Side-chain replacements in an antibody Fv modelled against ribosomal protein L7ae

The target was 50S ribosomal protein L7ae from the Patescibacteria group: MGGAKSKMASIYETIEKARKSGKIEKGINEVTKAIERGTAKLVVYAKDTSPPEIIQHIPILCKEKKIQCEEADSKEKLGIAAGIKVPCSSIVVIEVGEAKISETKKTE

The starting Fv, numbered sequentially along each chain, was: VH: EVQLLESGGGLVQPGGSLRLSCAASGFTVRDYAMSWVRQAPGKGLEWVSTILANVDRTYDAESVKGRFTISRDNSKNTLYLQMNSLRAEDTAVYYCAKIKFSRSKTGLGYWFDPWGQGTLVTVSS VL: QSALTQPRSVSGSPGQSVTISCTGTRSDIGGYSYVSWYQQHPGKAPKVIIYDVSKRPSGVPDRFSGSKSGNTASLTISGLQAEDEADYYCSAGPVDRPLFGGGTKVTVL

Computed backbone of the complex, before any changes:
Amino acid sequence: MGGAKSKMASIYETIEKARKSGKIEKGINEVTKAIERGTAKLVVYAKDTSPPEIIQHIPILCKEKKIQCEEADSKEKLGIAAGIKVPCSSIVVIEVGEAKISETKKTE
Amino acid sequence: EVQLLESGGGLVQPGGSLRLSCAASGFTVRDYAMSWVRQAPGKGLEWVSTILANVDRTYDAESVKGRFTISRDNSKNTLYLQMNSLRAEDTAVYYCAKIKFSRSKTGLGYWFDPWGQGTLVTVSS
Amino acid sequence: QSALTQPRSVSGSPGQSVTISCTGTRSDIGGYSYVSWYQQHPGKAPKVIIYDVSKRPSGVPDRFSGSKSGNTASLTISGLQAEDEADYYCSAGPVDRPLFGGGTKVTVL
């Protein structure tokens, strides 16, 4: 019997699917640019980013632009989902591909 | 170690302009969100304006929007408040404050720490 | 205009406890855990004494404590001392639109 996916597992799987079949950008500067340009479909930032000032603007800007913004629990796992060998503080989905963003909806 | 020193206050007539400065030491101004908060004589604290860390994004209170502009000069490690079209109700001590962030259950918690000593702006005819 | 409501004054004798309330909306306090409290002595700048609802910065005595219930945050000063006589302000709301309470004068009798 398959158990229900955790919200975190669904977020990382959505990113991986968008990376493989769509388009993502990685890193705070690229994510910020995508939010400002209006090309962002989904933004994810890691809540364990230190210092937190690195990502402090992400949720604020997403709220202003009405972009879906999700908080991931680990920059290490976010890096893995993004296909890089280093921790990643933030990513943005530009083209969803076969990913389904509605499956990452906030459940808090 | 960490210090904020405001300057540029003074007496000005309604309709006039002033630029306040907040010299920072012990940290890099660009790396932190910064605010101006004012206090009219005998009154409480009123938020004025905020500039975010690492980005050129600012937010102003409705009472000052369009008249005041927060900015920073990273080469001088200094925060500014340009105040135009001043009114009597703008009379206050103006504090600059550094914003700290931490993780909270509902996102990023923040608070103002430290504050400068303040600089008095008096708008009087 | 403050959207956060504080009592104008509270008083207590040395050694007693006093509590200051700070009431806002769900979008100010109830849905967030980032409430902060500031102490201001006459002629001085404000100083943070509580952040993130209940945390104390280094150097702030443990007789200062904070809590939150629903849309109301509270600051409690236990073991009240003469130097605690000051004005106290709560702050809440998102960082792009911070709010302050109107302030509470604490008098030590």
């Amino acid at each position: 019997m398959g158990g229900a996916k955790s919200k975190m597992a669904s977020i990382y799987e959505t990113i991986e699917k968008a990376r493989k079949s769509g388009k993502i950008e990685k890193g705070i500067n690229e994510v910020t640019k995508a939010i400002e340009r209006g090309t962002a479909k989904l933004v994810v930032y890691a809540k364990d980013t230190s210092p937190p000032e690195i990502i402090q603007h992400i949720p604020i800007l997403c709220k202003e632009k009405k972009i879906q913004c999700e908080e991931a629990d680990s920059k290490e796992k976010l890096g893995i989902a993004a296909g890089i060998k280093v921790p990643c503080s933030s990513i943005v989905v530009i083209e969803v591909g076969e990913a389904k963003i509605s499956e990452t909806k906030k459940t808090e | 170690e960490v210090q904020l020193l405001e300057s540029g206050g003074g007496l000005v007539q309604p309709g006039g302009s002033l630029r306040l400065s907040c010299a920072a030491s012990g940290f890099t101004v660009r790396d932190y969100a910064m605010s101006w908060v004012r206090q009219a004589p005998g009154k409480g604290l009123e938020w004025v304006s905020t500039i975010l860390a690492n980005v050129d994004r600012t937010y102003d209170a409705e009472s000052v929007k369009g008249r005041f502009t927060i900015s920073r000069d990273n080469s001088k490690n200094t925060l500014y408040l340009q105040m135009n079209s001043l009114r009597a109700e703008d009379t206050a001590v103006y504090y600059c404050a550094k914003i700290k962030f931490s993780r909270s259950k509902t996102g990023l918690g923040y608070w103002f720490d430290p504050w400068g000593q303040g600089t008095l702006v008096t708008v009087s005819s | 205009q403050s959207a956060l409501t504080q009592p104008r004054s509270v008083s207590g004798s040395p050694g007693q406890s006093v509590t200051i309330s700070c009431t806002g909306t769900r979008s100010d306090i109830g849905g967030y855990s980032y409430v902060s409290w500031y102490q201001q002595h006459p002629g001085k700048a404000p100083k943070v004494i509580i952040y993130d609802v209940s945390k104390r910065p280094s150097g702030v005595p443990d007789r200062f404590s904070g809590s939150k219930s629903g849309n109301t945050a509270s600051l409690t000063i236990s073991g009240l001392q003469a130097e605690d006589e000051a004005d106290y302000y709560c702050s809440a709301g998102p960082v792009d639109r911070p709010l302050f309470g109107g302030g509470t004068k604490v008098t030590v009798l």

Everything said here about structure and binding comes from computational prediction, not from measurement.

The first step was heavy R103F, in CDR-H3, where the arginine lay against the target's Lys47 and hydrogen-bonded to its backbone. Predicted binding was stronger, and this design became the template. The phenyl ring settled among the target's Tyr45, Lys47, Thr49, Pro52 and Ile55. Covering that largely nonpolar patch probably outweighed the loss of the hydrogen bond and of a salt bridge from light Asp96 to target Lys63.

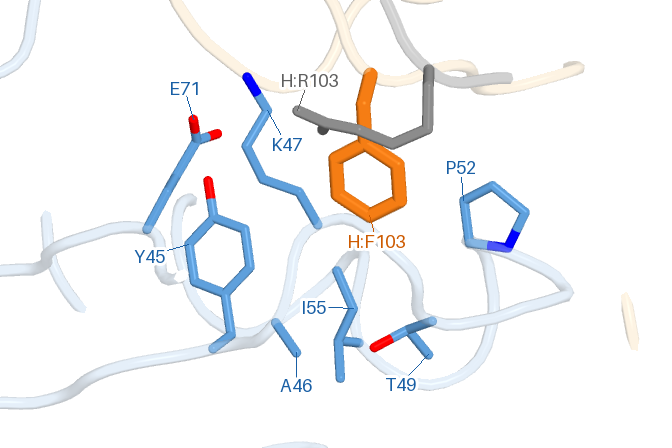
Heavy R103F among target Tyr45, Lys47, Thr49, Pro52 and Ile55, with the old side chain gray, the new one orange and the target's residues blue. Throughout, dashed lines are the polar contacts of just the one model drawn; the description keeps to bonds found in a majority of the models.

Heavy F103Y/S104Y changed that ring and its neighbor, a serine whose backbone hydrogen-bonded to target Lys47. Predicted binding was far weaker, and the model could not place the Fv reliably. A hydroxyl might have suited the patch poorly, or a second ring might have crowded the loop; the two effects could not be separated.

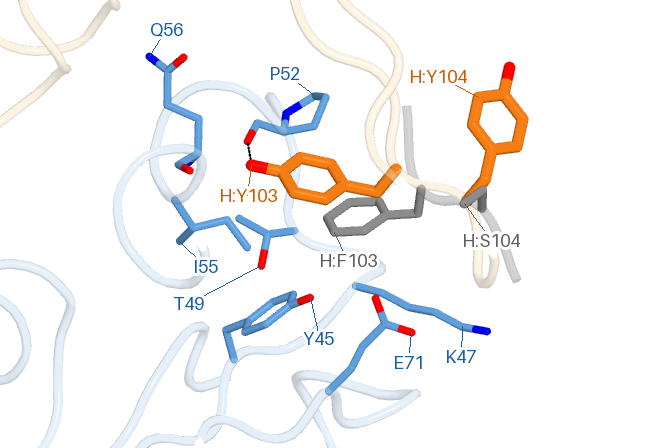
Heavy F103Y/S104Y near target Tyr45, Lys47, Pro52 and Ile55.

Next came heavy S102V with light G31L. The serine only grazed target Pro52, and the CDR-L1 glycine had no consistent partner. Predicted binding was essentially unchanged, so the template stayed. The valine remained marginal, while the leucine reached Glu108 at the target's C-terminus, probably too mobile a spot to offer much.

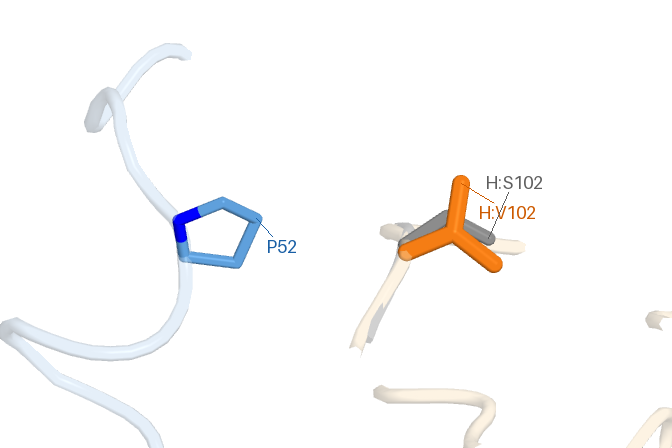
Heavy S102V beside target Pro52.

Heavy R57D/F101Y altered a CDR-H2 arginine that touched target Leu61 and formed a salt bridge with Glu64, and a CDR-H3 phenylalanine that rested on target Glu53 and Gln56. The pair gave far weaker predicted binding and no trustworthy pose. An aspartate facing Glu64 would turn attraction into repulsion, a plausible cause, although this step alone could not clear the tyrosine.

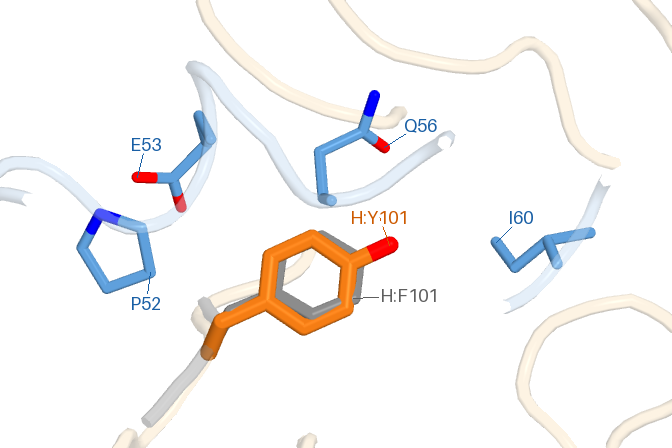
Heavy F101Y, overlaid on the template's pose, near target Pro52, Glu53 and Gln56.

Heavy F101P put proline in place of the same ring over Glu53 and Gln56. Again predicted binding was far weaker. The proline still touched both residues and added Pro52, but heavy Ala53 lost its contacts with the target, including a backbone hydrogen bond to Gln56. Removing the broad ring and constraining the backbone may have changed how both loops sat on the target helix.

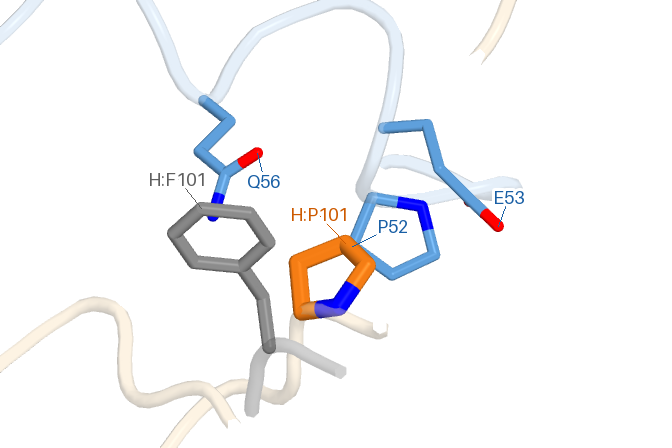
Heavy F101P against target Pro52, Glu53 and Gln56.

Heavy A53Y enlarged that CDR-H2 alanine, which in the template touched Glu53 and Gln56 and made the backbone hydrogen bond. Predicted binding came out weaker. The tyrosine kept those interactions and reached target Ile54, and heavy Arg57 gained a salt bridge to target Glu36. The contacts therefore did not explain the loss, though a large ring so near the helix may have fitted awkwardly.

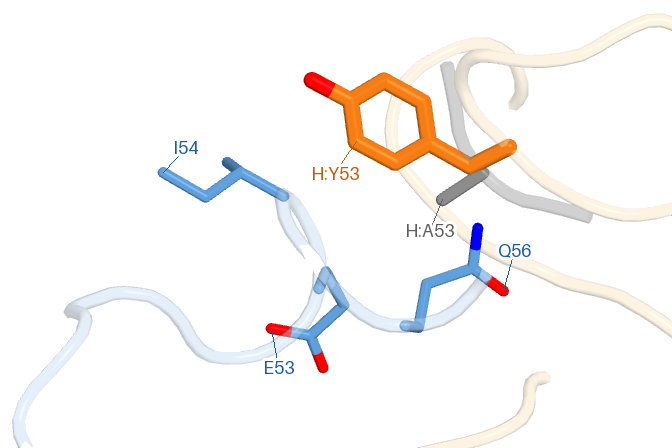
Heavy A53Y near target Glu53, Ile54 and Gln56.

The following step combined heavy S102L, at the serine skimming Pro52, with light Y32M, at a CDR-L1 tyrosine lying against target Glu108. There was no real change in predicted binding, and neither replacement was kept. Neither new side chain held a lasting contact, which suggested that the target's tail was dispensable.

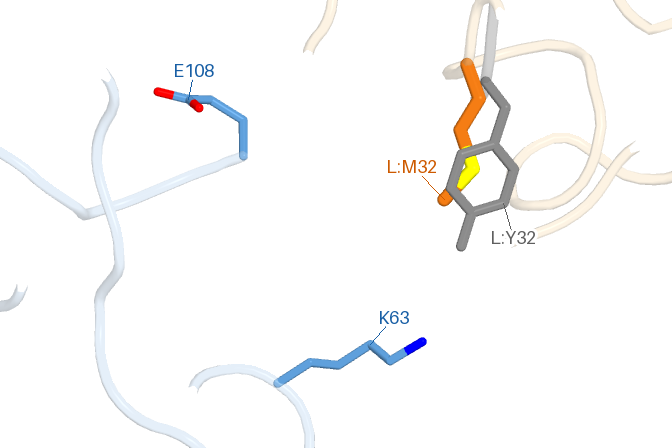
Light Y32M with target Lys63 and Glu108.

Heavy A53G/S102Y removed the methyl group beside Glu53 and Gln56 and put a ring at the edge of Pro52. Predicted binding was stronger, and this design, still carrying Phe103, became the template. Gly53 kept the backbone hydrogen bond to Gln56, while Tyr102 hardly met the target. Heavy Asn54 now lay against target His57, hydrogen-bonding to it and to the backbone of Glu53. Glycine may have let CDR-H2 settle closer to the helix, but neither replacement was tested alone.

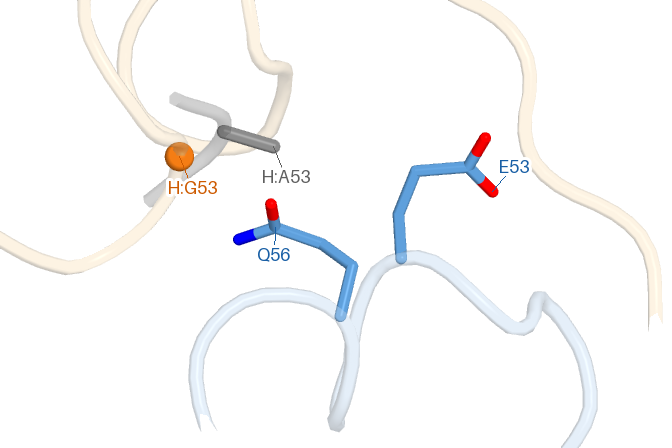
Heavy A53G beside target Glu53 and Gln56.

Heavy D31N/L52N changed a CDR-H1 aspartate at the fringe of target Glu53 and a CDR-H2 leucine resting on target His57 and Ile60. The result was weaker predicted binding. Asn31 stayed peripheral; Asn52 kept His57 and hydrogen-bonded to Gln56, but let go of Ile60. Losing that hydrophobic contact seemed the likelier cost.

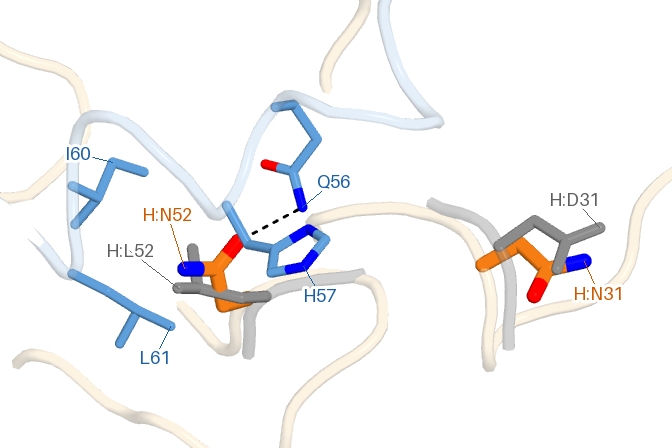
Heavy D31N/L52N with target Gln56, His57, Ile60 and Leu61.

Heavy Y102G was paired with light P94L, in CDR-L3; the old residues only brushed target Pro52 and Lys63, respectively. Predicted binding held about level, and the template was retained. Leu94 leaned on Lys63 and new polar contacts appeared elsewhere, but heavy Tyr59 and light Val95 left Ile60. That Tyr102 could go without evident cost hinted that Gly53 had mattered more in the earlier gain, although the leucine could have masked a loss.

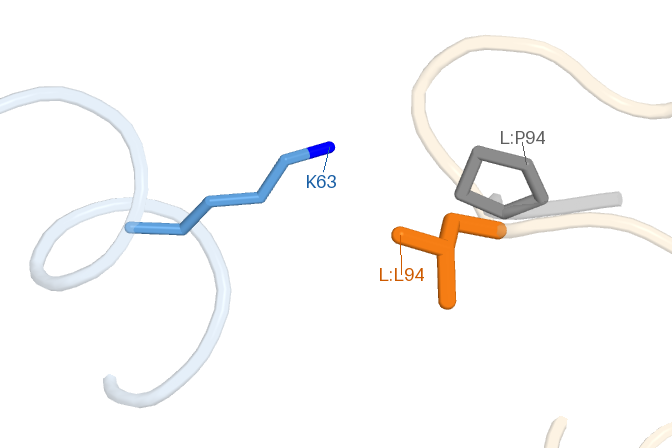
Light P94L beside target Lys63.

Heavy L52R introduced a long, charged side chain where the leucine met His57 and Ile60. Predicted binding became far weaker, with no dependable docking arrangement. A guanidinium group was probably hard to accommodate against this partly hydrophobic face of the helix.

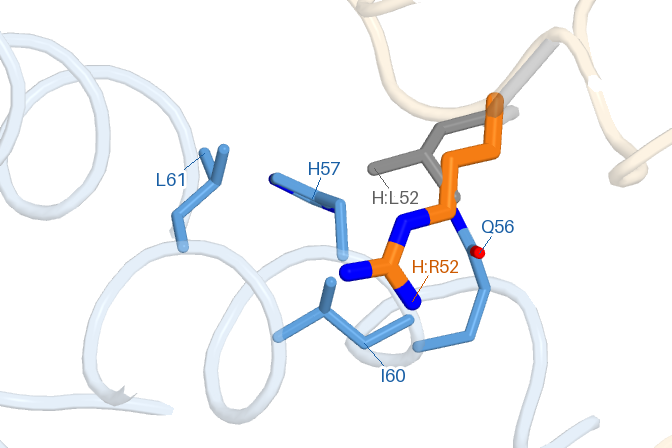
Heavy L52R, overlaid on the template's pose, near target Gln56, His57, Ile60 and Leu61.

In heavy Y59N/K100Y, the tyrosine had covered target Ile60 and hydrogen-bonded to Glu64, whereas the CDR-H3 lysine had scarcely reached Glu53. This step weakened predicted binding. Asn59 made no stable contact and Tyr100 remained at the margin. The asparagine was probably too short for either of the tyrosine's jobs, though removing a positive charge near Glu53 may also have contributed.

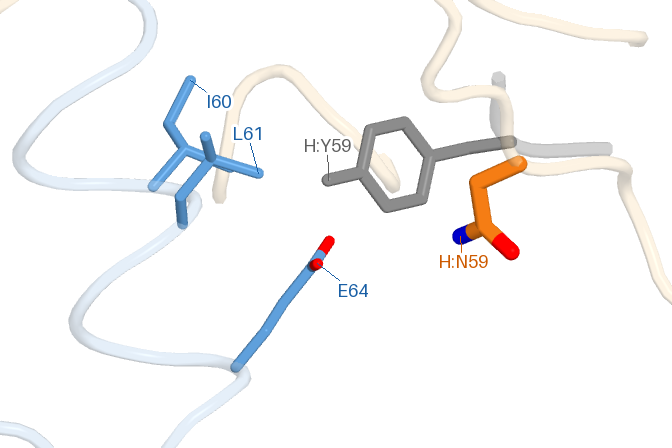
Heavy Y59N near target Ile60, Leu61 and Glu64.

Heavy F101Y was then tried alone. In this template the phenylalanine lay on Glu53 and Gln56, with a backbone hydrogen bond to Glu53. Predicted binding was about the same, and the phenylalanine stayed. Tyrosine preserved all these interactions, so the site appeared to accept either ring. That pointed to R57D as the main problem in the earlier pair, although the template had since changed.

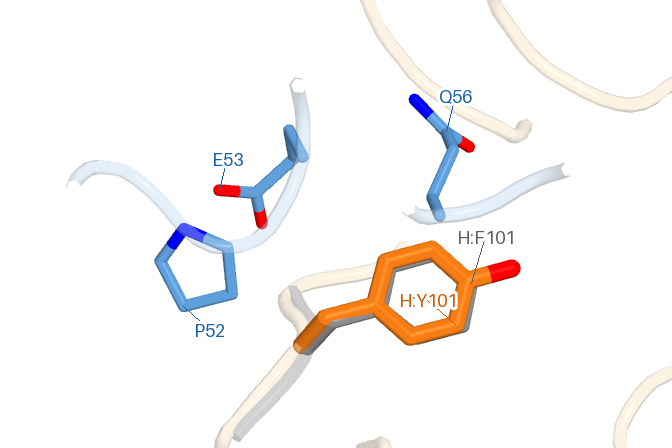
Heavy F101Y against target Pro52, Glu53 and Gln56.

Heavy V55I/L108P involved a CDR-H2 valine touching target His57 and a CDR-H3 leucine spanning target Gln56 and Pro59. Weaker predicted binding followed. The isoleucine kept His57 and added Leu61, but the proline retained only Pro59, and heavy Phe103 slipped off Thr49. Proline may have distorted CDR-H3, though the isoleucine's share was unknown.

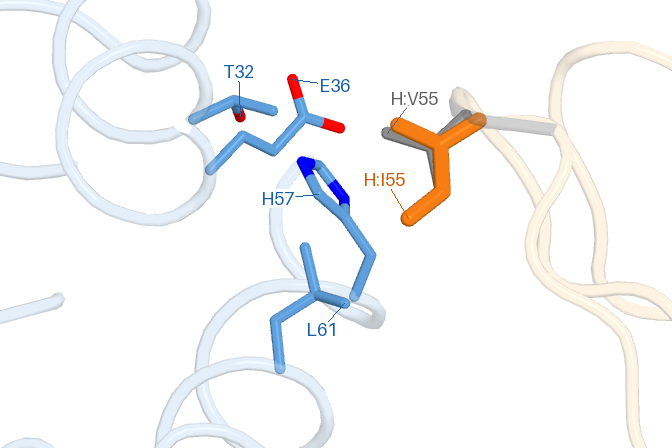
Heavy V55I near target Thr32, Glu36, His57 and Leu61.

Heavy L52N, on its own, revisited the leucine on His57 and Ile60. Predicted binding was weaker than the template's. The asparagine hydrogen-bonded to Gln56 but no longer rested against either of the leucine's partners. This replacement was thus enough to do harm without D31N and, together with the arginine result, implied a need for nonpolar packing that a hydrogen bond could not meet.

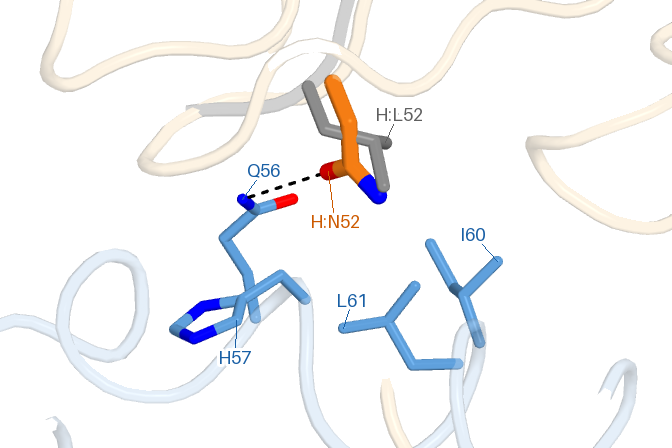
Heavy L52N near target Gln56, His57, Ile60 and Leu61.

Heavy F101G/F103N removed both the ring on Glu53 and Gln56 and the ring in the patch around Tyr45 and Ile55. Predicted binding was far weaker. Gly101 kept only its backbone hydrogen bond to Glu53, and Asn103 made one to the backbone of Lys47. Heavy Gly53 and Asn54 also lost hydrogen bonds to the helix, suggesting that the rings, between them, had helped position CDR-H2.

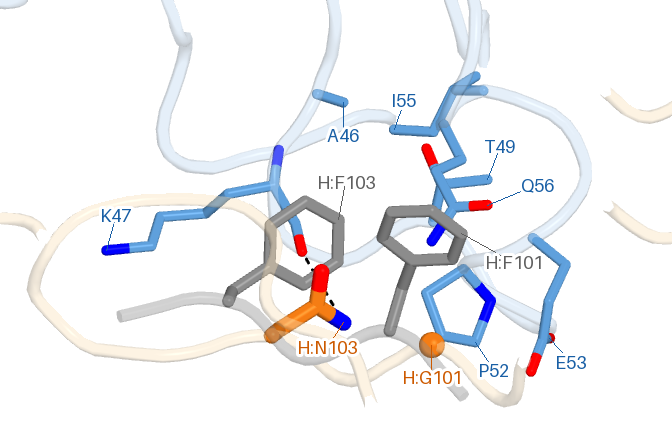
Heavy F101G/F103N near target Lys47, Pro52, Glu53, Ile55 and Gln56.

Heavy F103K changed only the ring that touched Tyr45, Lys47, Thr49, Pro52 and Ile55. It left predicted binding weaker. The lysine abandoned that patch for target Asp48, and heavy Tyr59 lost Ile60. Like the original arginine, a flexible, charged side chain seemed a poor substitute for a ring filling the site.

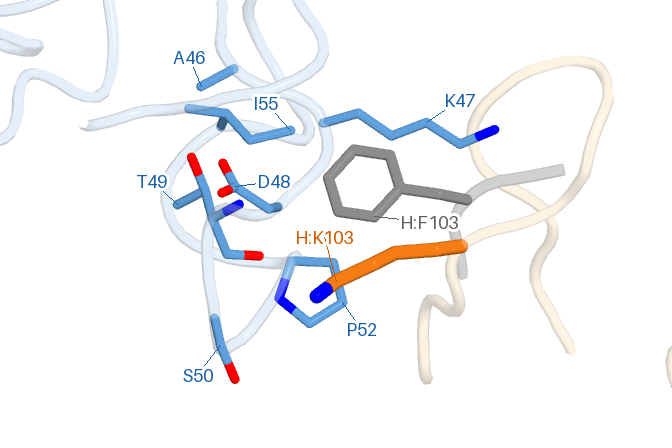
Heavy F103K near target Lys47, Asp48, Thr49, Pro52 and Ile55.

The best design overall was heavy A53G/S102Y/R103F, with the light chain unchanged. Its predicted binding was far stronger than the starting design's, and its interface was modelled with confidence.

Its sequence was: VH: EVQLLESGGGLVQPGGSLRLSCAASGFTVRDYAMSWVRQAPGKGLEWVSTILGNVDRTYDAESVKGRFTISRDNSKNTLYLQMNSLRAEDTAVYYCAKIKFYFSKTGLGYWFDPWGQGTLVTVSS VL: QSALTQPRSVSGSPGQSVTISCTGTRSDIGGYSYVSWYQQHPGKAPKVIIYDVSKRPSGVPDRFSGSKSGNTASLTISGLQAEDEADYYCSAGPVDRPLFGGGTKVTVL

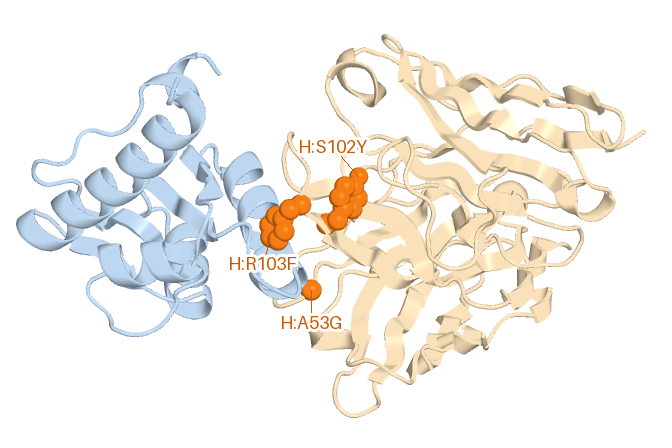
The whole final complex, with the target pale blue, the binder pale orange and the side chains that differ from the start as orange spheres.

Taken together, the predictions favored a binder whose heavy chain gripped the target helix from Pro52 to Glu64 and filled the adjoining patch around Tyr45, Lys47 and Thr49. That patch preferred phenylalanine at heavy 103 to arginine or lysine. Glu53 and Gln56 suited an aromatic ring at heavy 101, either phenylalanine or tyrosine, and a small residue at heavy 53, with glycine leaving Asn54 able to hydrogen-bond to the helix. His57 and Ile60 called for a hydrophobic side chain such as leucine at heavy 52. Evidence from paired replacements also favored keeping heavy Tyr59 over Ile60 and Glu64, a positive charge at heavy 57 facing Glu64, and heavy Leu108 across Gln56 and Pro59.

The models argued against polar or charged residues at heavy 52, bulk at heavy 53, proline at heavy 101, and probably an acid facing Glu64, proline at heavy 108 or tyrosines together at heavy 103 and 104. Heavy 102 and the light-chain positions tried made little difference, and extra contacts at the rim or on the target's tail brought no predicted benefit.